Biochemist: The target is a bacteriophage protein from Salmonella enterica: MESDTENELANVVMFPSKEEEPKDIAGYIYERGEYCHHPSIFVNEHDRQCRCQKCGAIIEPFDYLLDLAKKRTRMAGDVKALRHEEKYRRENIEKLIQIEKNAKARIKRLNRKQNAE

The starting binder is: GPAQQVRDMIEDVSLNRRIVKTLIRGLAEMVADARAEAGGADEARRLAALLAFARQVKRWQDEDLAELYDDQ

Predicted complex (target, then binder):
């Protein structure tokens, strides 16, 4: 999906090719009904503002960056929990595989003993 | 389940990483413009501090993505 190259083709943000704002934008209404991930940001150097292209919200760069830093702490805890769960599952699978091997070996010895009779 | 949670985390960090890259590019240009203006030294210093913070956040995002991909 995302190529990780500096020359990404999708959603390239161009400075400042779009300078007019729709005059009838009512401004930002702080309602919980519409969440926006802010997929594209315009930086207007003249007004020294960052705006989301999708929803029009003014993005305060420091507050946005601070929020990302705070989310990082929560994500680190979630990754730890997922690693512990995966380790537990892997160890259980290994135990089940060994139980299966032991059972197959026992069956094989029993069959060999029957055939010798 | 856990595999879907990891994928969701990767998508979230990747989306915000693109936004942070755009901020870094714009902030770098704003710092250069402020340095070129008479009386712009204080603004350039404040913008440069914000740029440094954005770059640190991007370094953390790169670390987080590396760790999340390693868990898949």

Structural biologist: Every structure and every effect on binding here is predicted, not measured.

Biochemist: How would you classify the binder swaps W60Q and D64Q together: enhancing, neutral or detrimental?

Structural biologist: Detrimental to predicted affinity. W60 rests against the target's A69 and R72, while D64 forms a salt bridge with that arginine and touches target M75. The variant has no reliable pose. Losing the aromatic ring, the charge or both could be responsible.

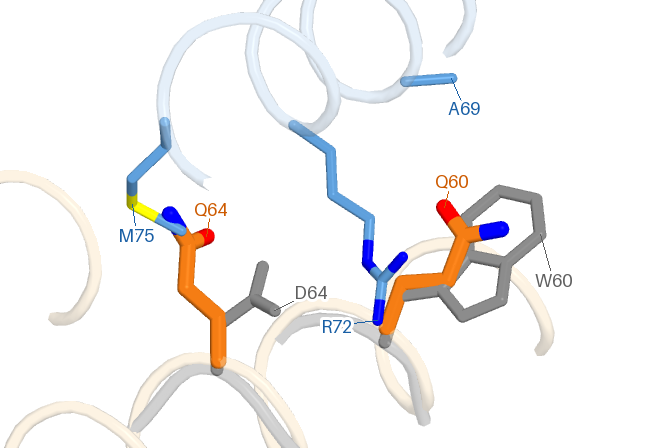
W60Q and D64Q, with old side chains gray, new ones orange, and target A69, R72 and M75 blue. The close-ups each come from a single predicted structure, whose polar contacts are dashed; the description keeps to bonds found in a majority of the models.

Biochemist: Is G26Y with L50R stronger or weaker than the template, our best design so far?

Structural biologist: Neither, it's modelled about on par. G26 only grazes target F15, whereas tyrosine reaches target V43, E45 and R48. Position 50 trades packing against target P61 and F62 for a salt bridge to target E60, and the pose shifts. Gains and losses may cancel; neither swap is kept.

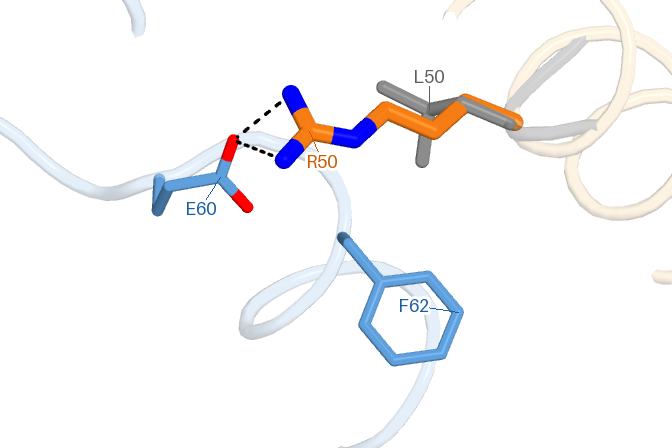
L50R beside target E60 and F62.

Biochemist: Is the E43D variant a stronger binder?

Structural biologist: No, it's predicted to be weaker. E43 only brushes target R48, yet with the shorter aspartate the binder can't be placed confidently. The contacts don't explain that.

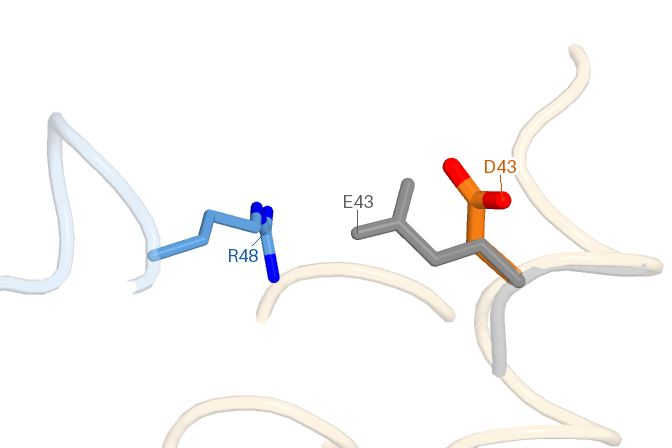
E43D beside target R48.

Biochemist: What's the verdict on L23E?

Structural biologist: Unfavorable: far weaker predicted binding. L23 lies against target Y64, and glutamate leaves no dependable pose. Burying a charge on that nonpolar surface is probably costly.

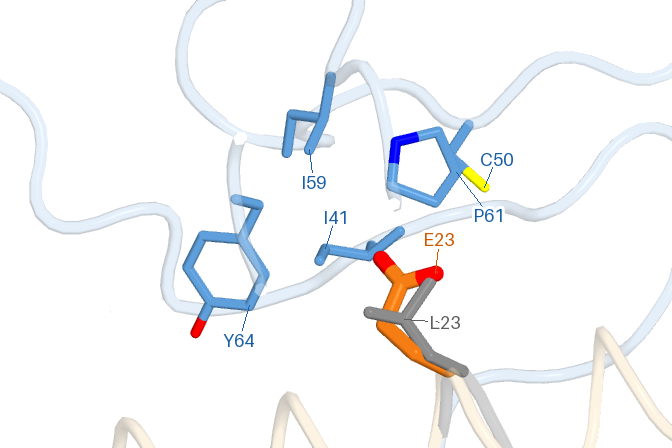
L23E among target I41, C50, I59, P61 and Y64.

Biochemist: How would you classify E43R with L50I?

Structural biologist: Strongly detrimental, as computed. E43 skims target R48, and L50 sits on target P61 and F62; the variant's placement is uncertain. Arginine might repel target R48, or isoleucine's branch near the backbone might fit poorly, but the effects can't be separated.

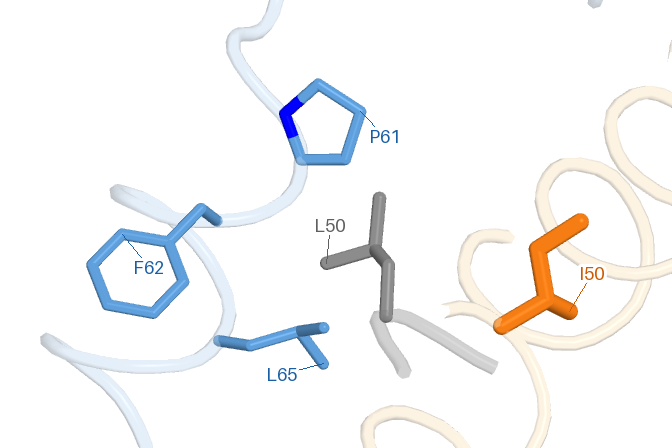
L50I beside target P61, F62 and L65.

Biochemist: Is S14K stronger or weaker than the template?

Structural biologist: Stronger in the prediction, so it becomes the template. Neither serine nor lysine holds a steady target contact, leaving the cause unclear. The pose shifts: binder V6 meets target L82 and R83, binder T22 meets target V43, and binder E67 loses its salt bridge to target R83.

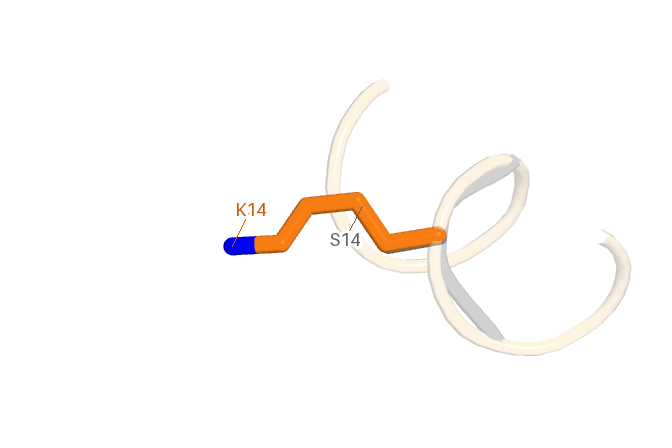
S14K on the binder.

Biochemist: Does T22W bind more strongly than that template?

Structural biologist: No, it's expected to bind more weakly. Threonine nestles against target V43, while tryptophan only grazes that residue and target F15. The ring may be too bulky to settle there.

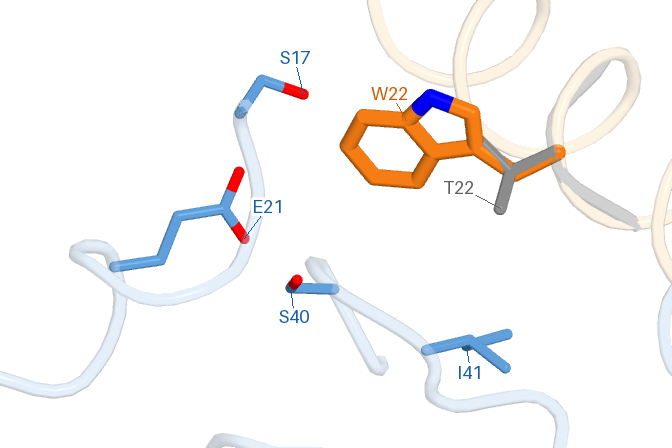
T22W with target S17, E21, S40 and I41.

Biochemist: What's the verdict on D71N?

Structural biologist: Indifferent: no real predicted change, so D71 stays. Its salt bridge to target R83 becomes a hydrogen bond, and binder E67 pairs with that arginine again as other contacts rearrange. The charge at 71 looks dispensable.

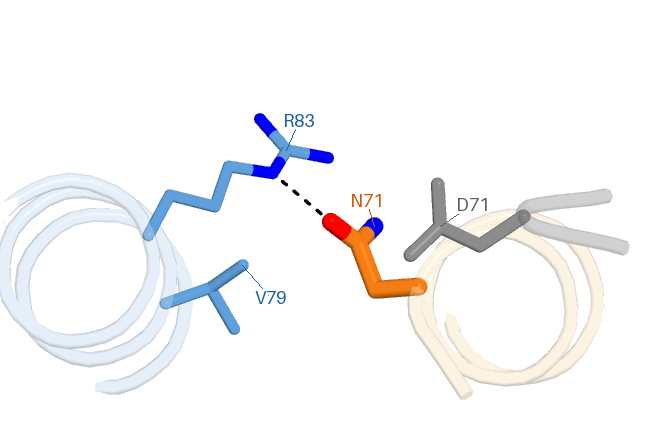
D71N beside target V79 and R83.

Biochemist: Is F53W enhancing, neutral or detrimental?

Structural biologist: Severely detrimental to modelled affinity. Phenylalanine fits against target F62, L65 and L66. Tryptophan keeps the first two but exchanges L66 for A69, and binder D33 loses a salt bridge to target R48. This hydrophobic patch seems selective about shape.

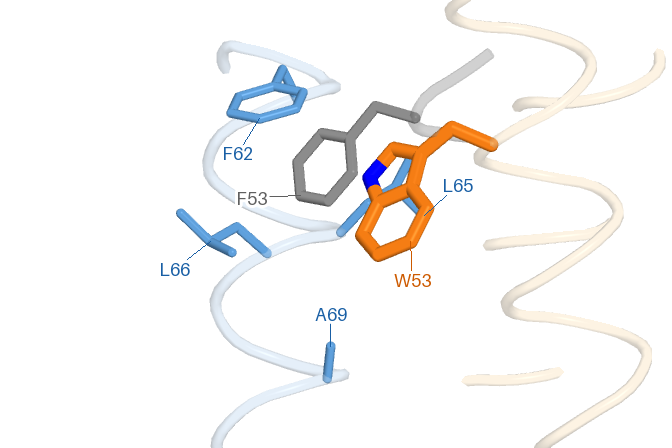
F53W among target F62, L65, L66 and A69.

Biochemist: Does L23Y make a stronger or weaker binder?

Structural biologist: Far weaker, by prediction. In this template L23 touches target P61 and L65, and tyrosine yields no trustworthy pose. Together with the glutamate result, that suggests a snug site suited to a moderately sized, nonpolar side chain.

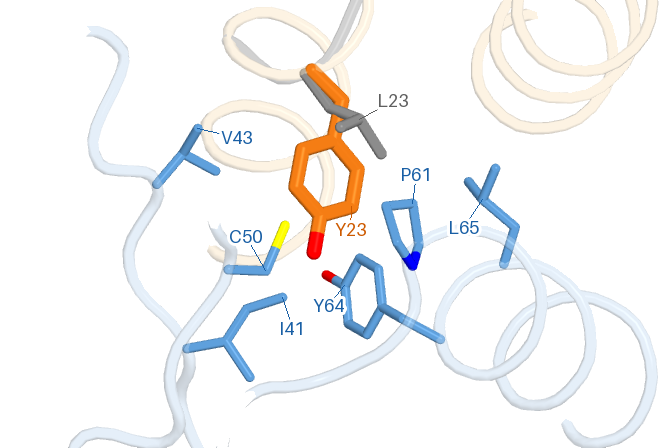
L23Y among target I41, V43, C50, P61, Y64 and L65.

Biochemist: Is G26V stronger than the template?

Structural biologist: Yes, it's computed to be stronger, and it's carried forward. Glycine has no steady contact here, but valine leans on target E45 and R48. Binder L23 also reaches target C50, and binder E29 forms a salt bridge with target R48. Valine plausibly fills a gap beside the target's strands.

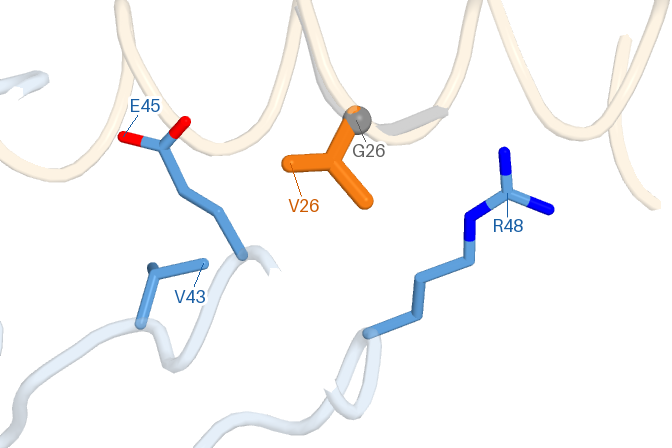
G26V beside target V43, E45 and R48.

Biochemist: What's the verdict on I19T with D71L?

Structural biologist: Favorable: stronger predicted binding, and both join the template. Threonine keeps isoleucine's contact with target Y64, adds target F42 and hydrogen-bonds to the backbone of target I41. Leucine gives up aspartate's salt bridge to target R83 but lies along that residue and target V79 and L82. Binder P2 loses its contacts. Either swap, or both, could supply the gain.

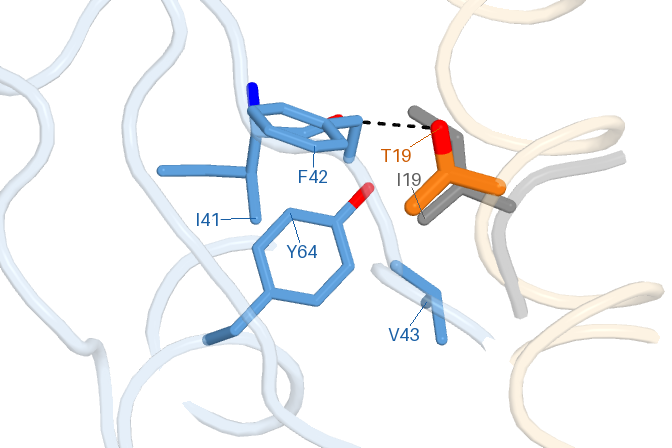
I19T among target I41, F42, V43 and Y64.

Biochemist: How would you classify F53D with D64F?

Structural biologist: Highly detrimental in the prediction. Where F53 covers target F62, L65 and L66, aspartate scarcely reaches the first two. Phenylalanine at 64 touches target M75 and V79 but forfeits the salt bridge to target R72. I suspect the charge facing the hydrophobic patch, though neither swap is isolated.

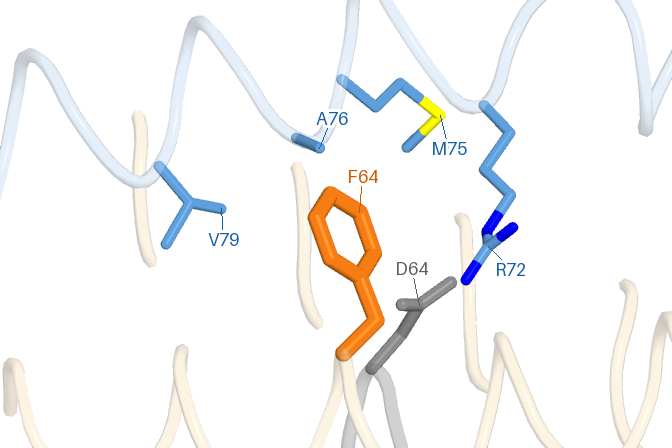
D64F among target R72, M75, A76 and V79.

Biochemist: Is Q5R with V6T stronger or weaker?

Structural biologist: Neither, predicted binding is similar, and the template stands. Position 5 exchanges packing against target L82 for a salt bridge to target D78, perhaps an even trade. Position 6 only brushes target L82 either way.

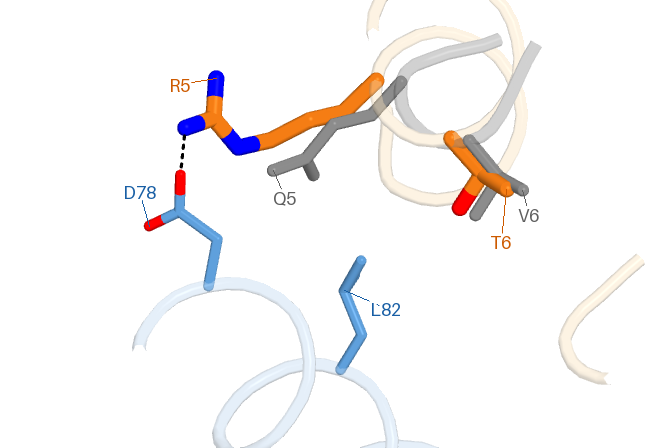
Q5R and V6T beside target D78 and L82.

Biochemist: Is the N16D variant a stronger binder?

Structural biologist: No, it's modelled as far weaker. N16 hydrogen-bonds to target Y64 and touches target L68; with aspartate, no convincing pose emerges. Aspartate is similar in shape, but its side chain is charged and can't donate a hydrogen bond, and either difference could matter.

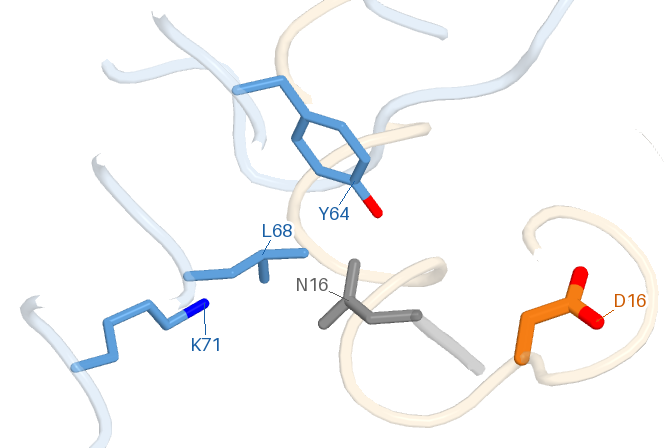
N16D beside target Y64, L68 and K71.

Biochemist: What's the verdict on D8E?

Structural biologist: Indifferent: no real change is expected, so it isn't kept. Neither acid contacts the target steadily, which probably makes the extra length unimportant.

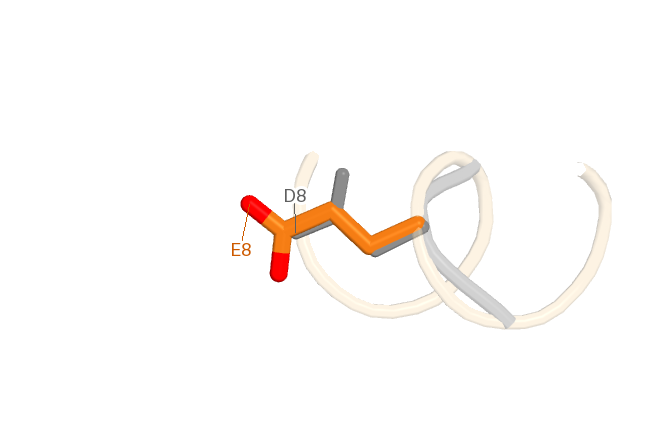
D8E on the binder.

Biochemist: Is D70W enhancing, neutral or detrimental?

Structural biologist: Neutral for predicted affinity, so D70 stays. Its salt bridge to target R83 disappears, tryptophan finds no lasting partner, and binder L71 loses touch with that arginine. Those contacts apparently contribute little.

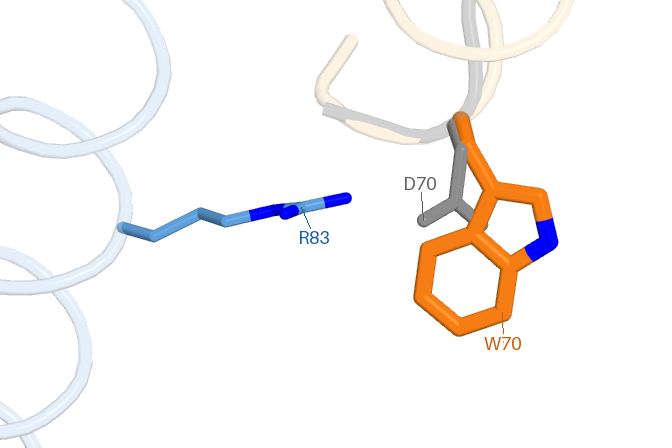
D70W beside target R83.

Biochemist: Which design is best overall?

Structural biologist: The one carrying S14K, I19T, G26V and D71L. Its interface is confidently modelled, and it's predicted to bind far better than the start: GPAQQVRDMIEDVKLNRRTVKTLIRVLAEMVADARAEAGGADEARRLAALLAFARQVKRWQDEDLAELYDLQ

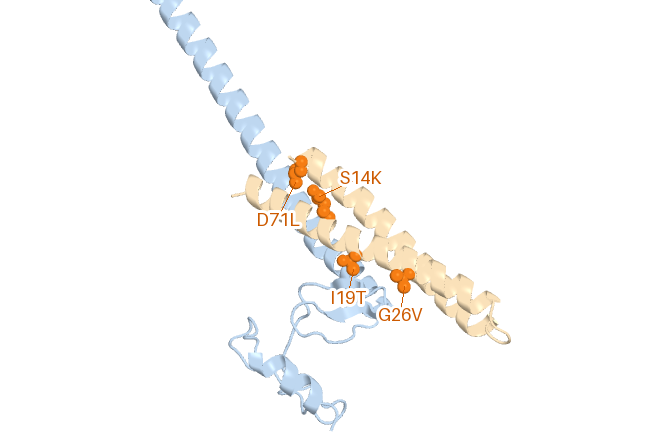
The final complex, with the target pale blue, the binder pale orange and side chains that differ from the start as orange spheres.

Biochemist: So what does this target want from a binder?

Structural biologist: The predictions favor a closely fitted nonpolar center, with binder L23, L50, F53 and V57 covering the target helix around P61, F62 and L65. Leucine suits position 23, and phenylalanine suits 53. Alongside, they favor neutral hydrogen-bonding side chains: N16 against target Y64, and possibly T19 against the backbone of target I41. Compact residues at 22 and 26, threonine and valine, suit the surface around target V43 and R48.

Farther out, the best design keeps W60 and D64 against target R72, offers the acids E29 and D33 to target R48, and lays L71 on target V79 and L82, though none of these is shown to help individually. Lysine at 14 is favored without a clear structural reason, while positions 5, 6, 8 and 70 tolerate the swaps tried.

The predictions argue against acids at 16, 23 and probably 53, against larger rings at 22, 23 and 53, and against shortening binder E43 to aspartate. Even a conservative-looking swap can be costly at the center of this interface.